# Designing a minibinder against a Halothiobacillus L-asparaginase domain

The target was an L-asparaginase N-terminal domain-containing protein from Halothiobacillus.

Target sequence: MRPHRSLEVTSKFAIPTRLPVVVINTGGTLNKCYDPIAGQLIVSPDEAVISRLLESAAPNLDIHLMGLIHKDSLEMTDEDRKLIIAAIRTLPGLLQQAPIIVVHGTDTLHQTATMLDQANLDHVVVLTGAMRPAELEPRESALHMGLALGFLAADPPPGVYVAMHGRVAPYAFLRKNYDQGVFRPLPMTD

Starting binder: MIEFFFDEEDLEEVIEIFKKYPEVHVSNTDDEDDYVELYINFGDNDDEYAELLFEIEEFLEEKRKQ

Structure prediction before any mutation:
């Protein structure tokens, strides 16, 4: 049996009609598409793949998609990672507290997560990506985006998180196992 | 090509920073929702890229302290 709350209480906790989310593209395998001129997969120079993955979530999200970097994560430099930090710190006022998804290649994702954590940002930042291109296998990427969106919609504390392979955790506790090509939780007792 | 988001009120001062880098080209702006999207085409010099980032970040951090 739940007590009746006054109308005044409901106005204090109004949920926004559309949740603001900043999505920062940095490239990676999720973003690879077939280039018929080159005859191979390349990291897409635009955001169309990510936009298509997010279409079904758009009715309740205010998505701000930033095409920042278009690289395989093995090609990213420390300057690229500083660019991600700068892009977050320079967000316009209406986005200064918005949760952030960083789409990133998996091989050096942890390096970027470490630098983001060291920058001491006042945001929820969730890094994600995929082992397979969304153009070829959209289900992995769609699940990872859904994991990230569901997590940040729960209003978790500011910090740097990874959403990969069915799990979301602070970045230090979910790491790529390079032999298996899977992100694995690390033991918490150590 | 790189996309950045800025408050519309900062646009003139951010553009003055870009003018210091003659190989940097700005195209396509979007001034909806009280901020703008700038599309920036850098040259192929990582040093100029890092300096531009540093100047923009410093400007905006200083402004937010006021």
């Amino acid at each position: 049996m739940r007590p009746h709350r006054s109308l005044e209480v409901t106005s204090k906790f109004a949920i926004p009609t559309r949740l603001p989310v900043v999505v920062i593209n940095t490239g990676g395998t999720l973003n690879k598409c077939y280039d018929p001129i080159a005859g191979q997969l390349i990291v897409s120079p635009d955001e169309a793949v990510i936009s298509r993955l997010l279409e079904s979530a758009a009715p309740n999200l205010d998505i701000h998609l930033m095409g920042l970097i278009h690289k395989d994560s093995l090609e990213m430099t420390d300057e690229d990672r500083k660019l991600i930090i700068a892009a977050i710190r320079t967000l316009p006022g209406l986005l200064q507290q918005a949760p952030i998804i960083v789409v990133h290649g998996t091989d050096t994702l942890h390096q970027t997560a470490t630098m983001l954590d060291q920058a001491n940002l006042d945001h929820v930042v969730v890094l994600t990506g995929a082992m397979r291109p969304a153009e070829l296998e959209p289900r992995e990427s769609a699940l990872h985006m859904g994991l990230a969106l569901g997590f940040l919609a729960a209003d978790p504390p500011p910090g740097v998180y990874v959403a990969m392979h069915g799990r979301v955790a602070p970045y230090a506790f979910l790491r790529k196992n390079y032999d298996q090509g899977v992100f694995r939780p690390l033991p918490m007792t150590d | 090509m790189i996309e950045f988001f800025f408050d519309e009120e900062d646009l003139e001062e951010v553009i003055e920073i870009f003018k210091k880098y003659p190989e940097v080209h700005v195209s396509n702006t979007d001034d909806e929702d009280d901020y703008v999207e700038l599309y920036i085409n850098f040259g192929d010099n990582d040093d100029e890229y890092a300096e531009l980032l540093f100047e923009i970040e410093e400007f905006l951090e200083e402004k937010r302290k006021q």

All structures and binding effects described here were computed, and none were measured.

## p.Ile2Lys + p.Tyr49Phe + p.Ala50Ile

The starting binder had no reliable pose, so Ile2 in its first strand and Tyr49 and Ala50 in its second helix had no defined partners. The variant was predicted to bind more tightly and became the template, the base for further mutations. All three new residues packed against the target's Leu83, and Ile50 also reached Glu79 and Lys82. A more hydrophobic helix face plausibly helped, though no single mutation could be credited.

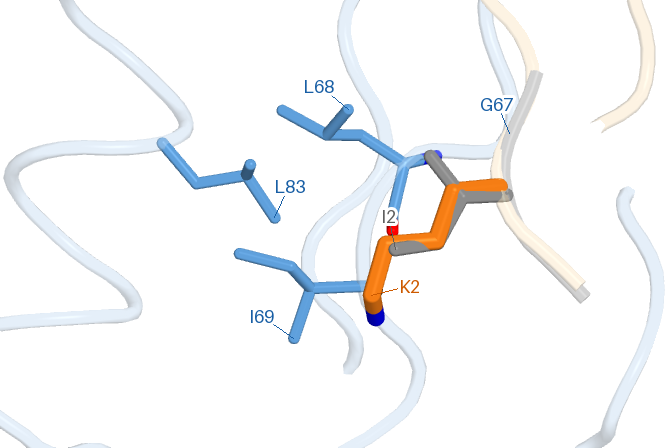
Position 2 in p.Ile2Lys near target Gly67, Leu68, Ile69 and Leu83, with the old side chain gray, the new one orange and target residues blue. Here and below, any dashes link polar atoms that lie close in one sampled model; the text follows the consensus of the predictions, so the two can differ.

## p.Asp44Gly

Binder Asp44 sat in a loop without steady target contact. Glycine appeared to boost predicted binding and was kept. It made no steady contact either, but binder Glu57 gained a salt bridge to target Arg89, while binder Asp46 approached the like-charged target Glu79. A more flexible loop may have let the helix settle differently.

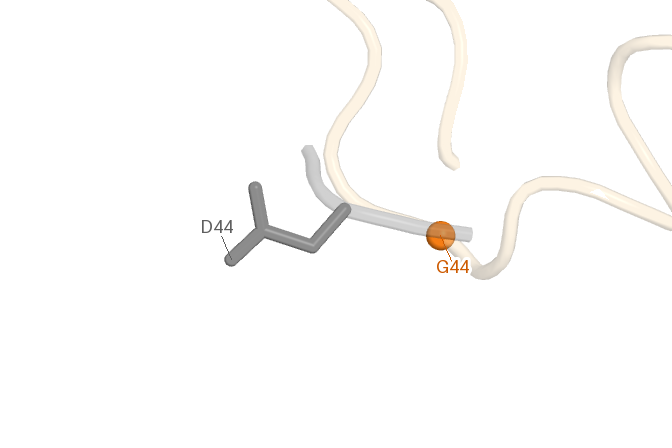
The p.Asp44Gly site, with the old binder overlaid on the new pose and no target residue close enough to draw.

## p.Asp34Asn

In another binder loop, Asp34 rested against target Leu94. Asparagine seemed highly unfavorable to predicted binding and was dropped. No reliable pose remained. Losing a charge beside a leucine does not readily explain so large an effect.

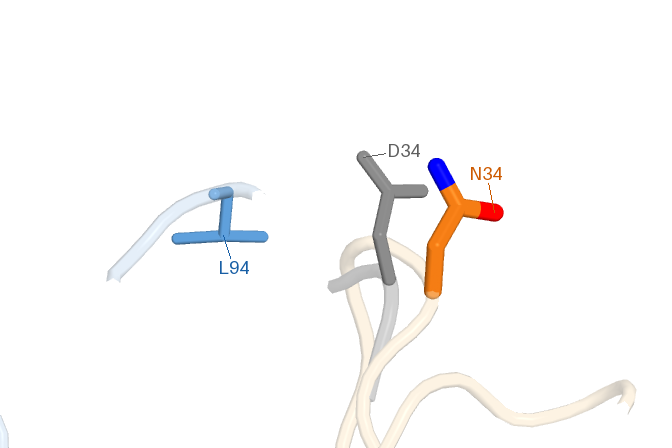
The p.Asp34Asn variant overlaid on the earlier pose, near target Leu94.

## p.Glu3Tyr + p.Asp7Ile + p.Ile50His

Binder Glu3 lay near the target's like-charged Glu47, packed against Met66 and Gly67, and hydrogen-bonded to the Gly67 backbone. Binder Asp7 touched target Pro92 and bonded to the Gly93 backbone, while binder Ile50 met target Glu79 and Lys82. This variant fell far short of the template in predicted binding and was discarded. It could not be placed confidently. Removing the polar side chain at 7 or the hydrophobic one at 50 could have been responsible.

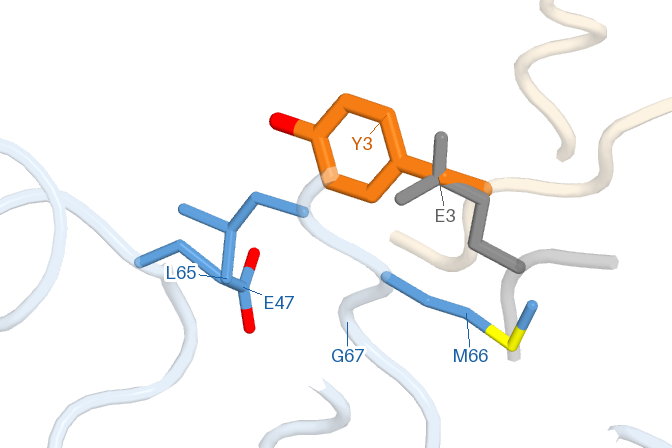
Position 3 in p.Glu3Tyr, with target Glu47, Leu65, Met66 and Gly67.

## p.Lys2Leu + p.Asp7Ile + p.Glu37Trp

Binder Lys2 touched target Leu83, binder Asp7 met target Pro92 and Gly93, and Glu37, in the third strand, had no steady partner. The set was a large predicted downgrade and was rejected. Again the pose became uncertain. Suspicion fell on the recurring Ile7, whose side chain cannot hydrogen-bond, but it was never tested alone.

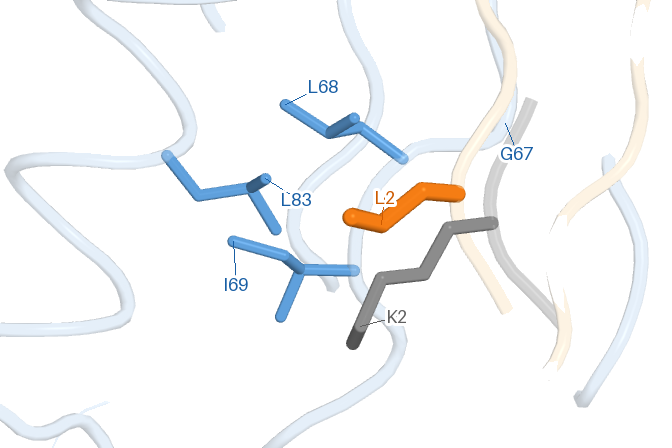
The p.Lys2Leu site overlaid on the earlier pose, near target Gly67, Leu68, Ile69 and Leu83.

## p.Tyr35Arg + p.Ile50Val + p.Ile56Leu

Binder loop residue Tyr35 hydrogen-bonded to target His64 and packed against it, Pro92, Leu94 and Leu95. Binder Ile50 met target Glu79 and Lys82, and binder Ile56 grazed target Thr90. The complex was predicted to be weaker, so the template stayed. Arg35 kept His64 and Pro92 but lost both leucines, and the smaller Val50 only brushed its partners. These losses probably outweighed Leu56's closer packing against Thr90.

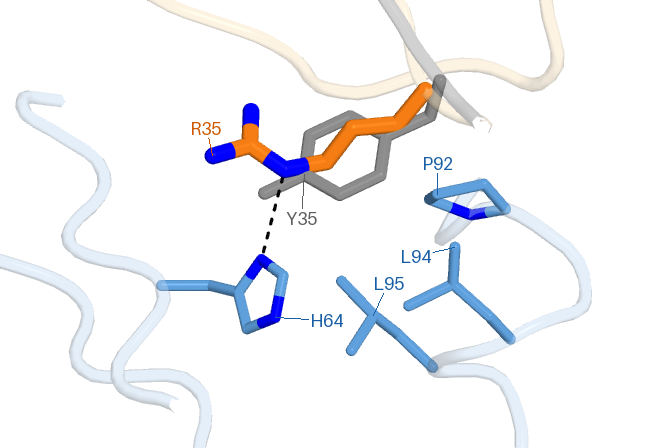
Position 35 in p.Tyr35Arg, with target His64, Pro92, Leu94 and Leu95.

## p.Phe54Leu + p.Leu60Ile

On the binder's second helix, Phe54 had no steady partner and Leu60 touched target Thr90. The pair appeared to improve computed binding and was carried forward. Leu54 still lacked a partner, and Ile60 kept Thr90. Elsewhere, binder Lys2, Phe6 and Ile50 gained target Leu68, Thr90 and Leu83, respectively, while binder Phe4 left Leu83 and Ile50 left Glu79. The benefit may have come from indirect repacking.

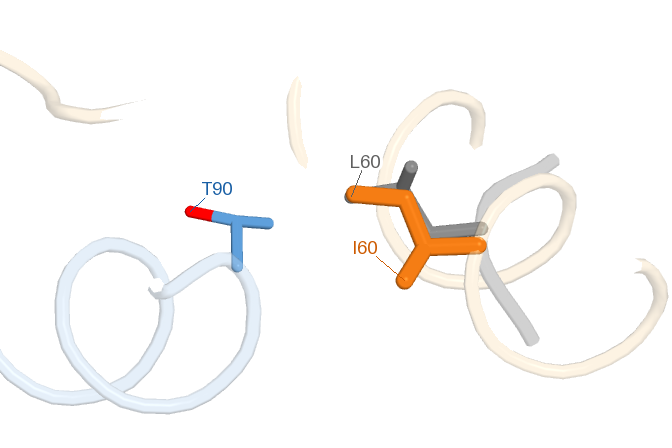
Position 60 in p.Leu60Ile, beside target Thr90.

## p.Phe6Tyr

Phe6, in the binder's first strand, packed against target Thr90. Tyrosine seemed favorable to predicted binding and joined the template. Its ring kept that contact, and binder Asp46 no longer sat close to target Glu79. Less charge repulsion may have helped, but the hydroxyl made no evident bond to the target.

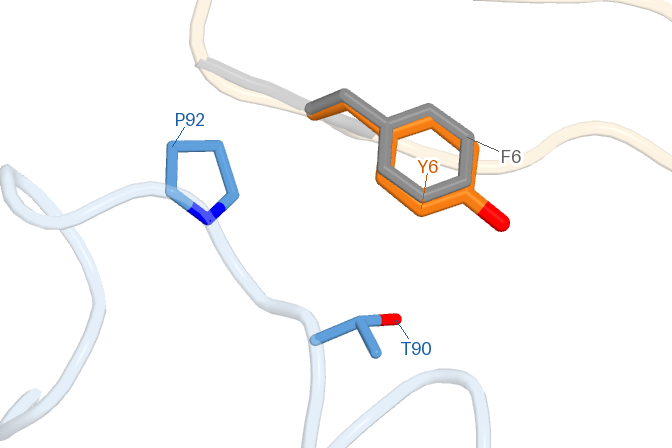
Position 6 in p.Phe6Tyr, with target Thr90 and Pro92.

## p.Asp34Glu + p.Glu48Gln + p.Leu52Met

Binder Asp34 now only grazed target Leu94, and helix residues Glu48 and Leu52 had no steady partners. The variant greatly underperformed the template in predicted binding and was set aside. No dependable pose emerged, which these sparse contacts did not explain.

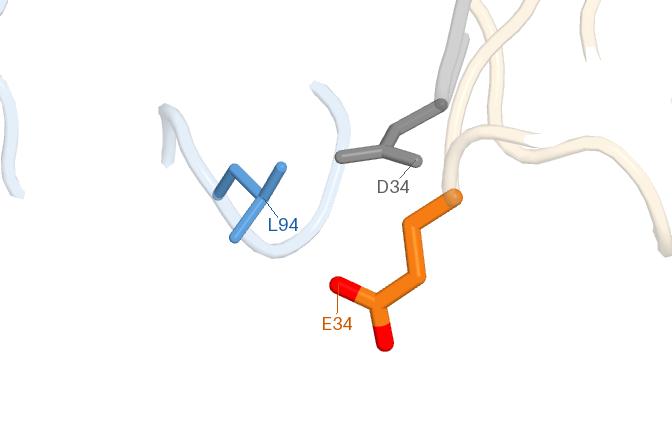
Position 34 in p.Asp34Glu, near target Leu94.

## p.Leu53Met + p.Glu57Asp

Binder Leu53 packed against target Leu83 and Ala86. Binder Glu57 met target Arg89 and Thr90, forming a salt bridge with the arginine. The pair amounted to a large predicted downgrade and was dropped. Met53 lost Ala86, though Asp57 kept the bridge. Binder Glu61 and Arg64 gained bonds to Arg89, but binder Asp46 approached the negative target Asp80. The shorter acid may have pulled the helix into a poorer position.

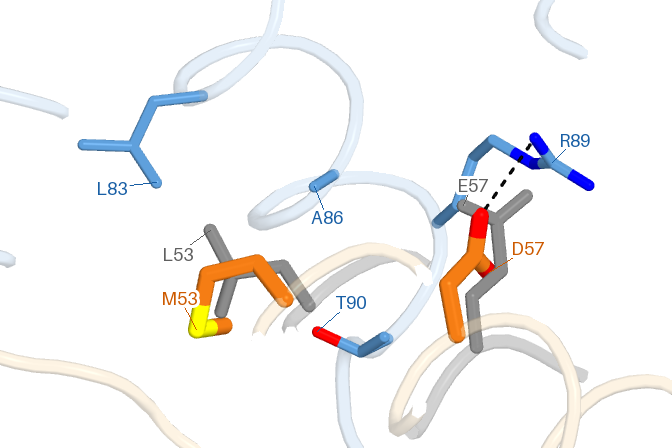
The p.Leu53Met + p.Glu57Asp sites, with target Leu83, Ala86, Arg89 and Thr90.

## p.Phe4Met + p.Phe5His

In the binder's first strand, Phe4 touched target Leu68 and Ala87, and Phe5 covered target His64, Met66, Leu91 and Pro92. Binding was predicted to be far weaker, and the template was retained. The variant had no reliable pose. Histidine, smaller and more polar, probably suited this largely hydrophobic patch poorly, though Met4 may have contributed.

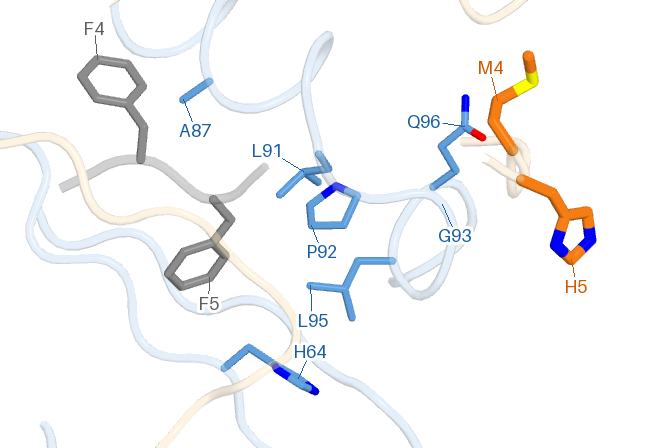
The p.Phe4Met + p.Phe5His variant overlaid on the earlier pose, near target His64, Ala87, Leu91 and Pro92.

## p.Phe5Tyr + p.Asp46Gln + p.Lys65Ala

Binder Phe5 covered that same patch, binder Asp46 touched target Glu79, and Lys65 had no steady partner. The combination appeared to boost predicted binding and became the template. The pose shifted, with Tyr5 trading target Leu91 for Leu95. Gln46 met target His70 and Lys71, bonding to the His70 backbone, and Ala65 remained free. Binder Lys2 left target Leu83 for a salt bridge with Glu47 and hydrogen bonds to His70 and the Pro45 backbone. Binder Glu3 moved away from that glutamate. Better charge matching was a plausible reason for the gain.

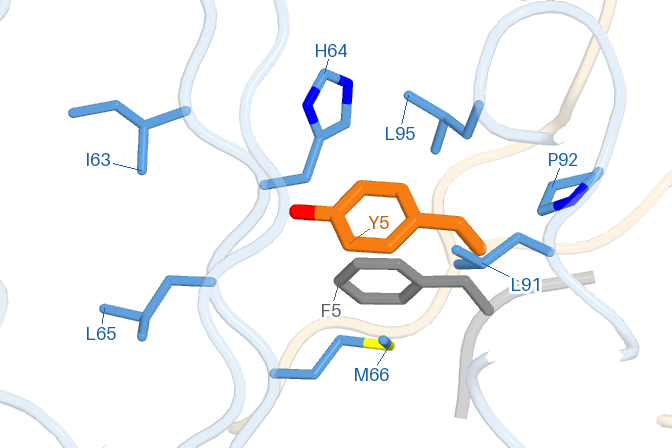
Position 5 in p.Phe5Tyr, with target His64, Met66, Leu91, Pro92 and Leu95.

## p.Glu55Asp + p.Glu57Asp + p.Glu61Thr

Binder Glu55 had no steady partner. Glu57 touched target Ala86 and hydrogen-bonded to target Thr90, which binder Glu61 also contacted. The set seemed very unfavorable to computed binding and was rejected. The pose became uncertain, perhaps because all three replacements are shorter and form helices less readily than glutamate.

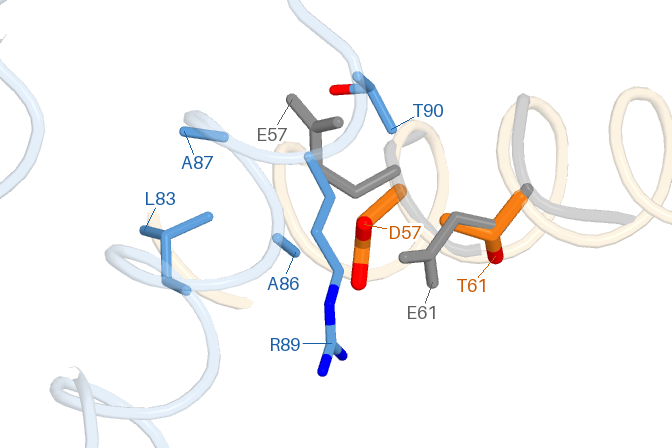
The p.Glu57Asp + p.Glu61Thr sites overlaid on the earlier pose, near target Ala86, Arg89 and Thr90.

## p.Glu3Lys + p.Asp34Glu + p.Glu61Thr

Binder Glu3 brushed target Leu65 and Met66, Asp34 met target Gly93 and Leu94, and Glu61 touched target Thr90. This variant trailed the template badly in predicted binding and was discarded. Lys3 kept the light contacts, Glu34 lost Gly93, and Thr61 moved to target Arg89. Binder Lys2 lost its salt bridge and both hydrogen bonds, perhaps outweighing gains at binder Tyr35, Gln46 and Phe49. Glu34 and Thr61 had each appeared in another weak variant, making both suspects.

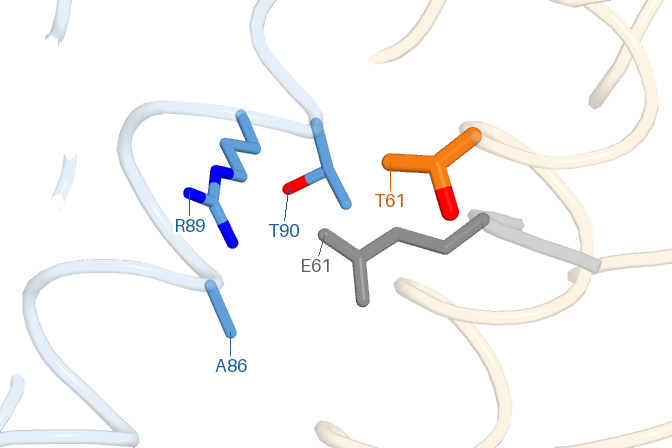
Position 61 in p.Glu61Thr, with target Ala86, Arg89 and Thr90.

## p.Glu57Asp

Binder Glu57 touched target Ala86 and hydrogen-bonded to Thr90. Alone, aspartate was a predicted downgrade and was not kept. It preserved both contacts and added packing against Thr90 and a bond to the target's Ala87 backbone, while binder Glu61 reached target Arg89. Contacts therefore did not explain the loss. Aspartate's shorter reach or lower helix propensity would fit all three variants carrying it.

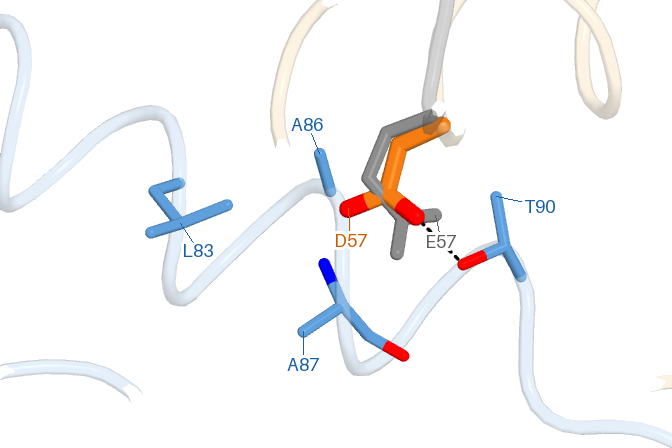
Position 57 in p.Glu57Asp, with target Leu83, Ala86, Ala87 and Thr90.

## p.Glu3Lys + p.Phe4Leu + p.Leu53Met

Binder Glu3 brushed target Leu65 and Met66, Phe4 packed against target Leu68, and Leu53 met target Leu68 and Leu83. The variant was predicted to bind more tightly and was adopted. Lys3 kept the light contacts, Leu4 grazed Met66 and Leu68, and Met53 spanned Leu83 and target Ala87. Binder Phe49 took up Leu68, and binder Gln46 exchanged its His70 bond for bonds to target Asp80 and the Leu68 backbone. Both Tyr5 and Tyr35 of the binder left target Leu95. Repacking around Leu68 may have helped. Lys3 and Met53 had both appeared in much weaker variants, a reminder that a combination's outcome need not apply to each member.

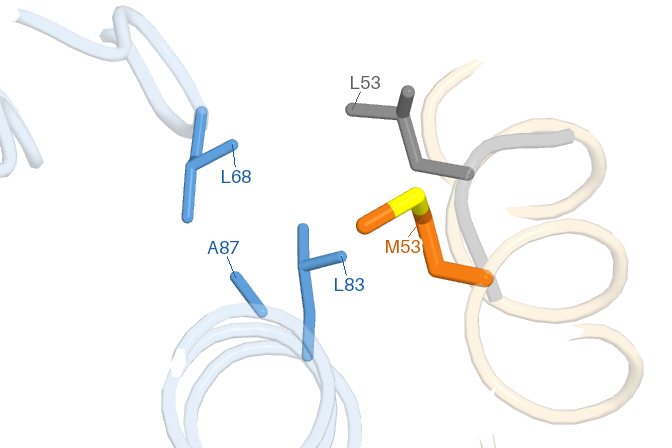
Position 53 in p.Leu53Met, with target Leu68, Leu83 and Ala87.

## What the target wants from a binder

That last variant was the best overall, with a confidently modelled interface and far better predicted binding than the start.

Final binder: MKKLYYDEEDLEEVIEIFKKYPEVHVSNTDDEDDYVELYINFGGNQDEFIELMLEIEEFIEEKRAQ

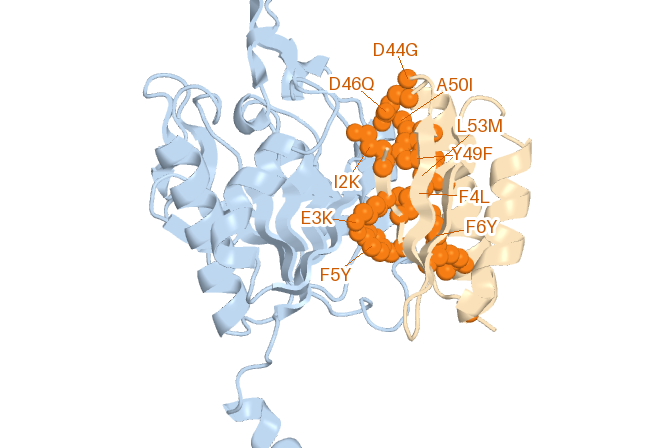
The final complex, with the target pale blue, the binder pale orange and side chains that differ from the start as orange spheres.

The predictions favored a hydrophobic helix face, with binder Phe49, Ile50 and Met53 gathered around target Leu83 and reaching Leu68 and Ala87. Beside it, neutral Gln46 offered hydrogen bonds near the target's acidic Glu79 and Asp80, and binder Leu54 met target Lys82. Farther along, binder Glu57 formed a salt bridge with target Arg89, supported by binder Glu61 and by backbone bonds from Arg64. Binder Tyr6 and Ile60 packed against target Thr90.

At the other patch, the predictions favored aromatic rings, with binder Tyr5 and Tyr35 against target His64 and Pro92. Binder Asp7 bonded to the target's Gly93 backbone, and binder Asp34 sat beside target Leu94. Away from the contacts, glycine was preferred to aspartate at binder position 44.

The clearest predicted changes to avoid in the binder were asparagine at 34 and aspartate at 57, each tested alone. Ile7, His5, Glu34, Arg35, Val50, His50 and Thr61 were also disfavored, but only in combinations, so the case against each was weaker.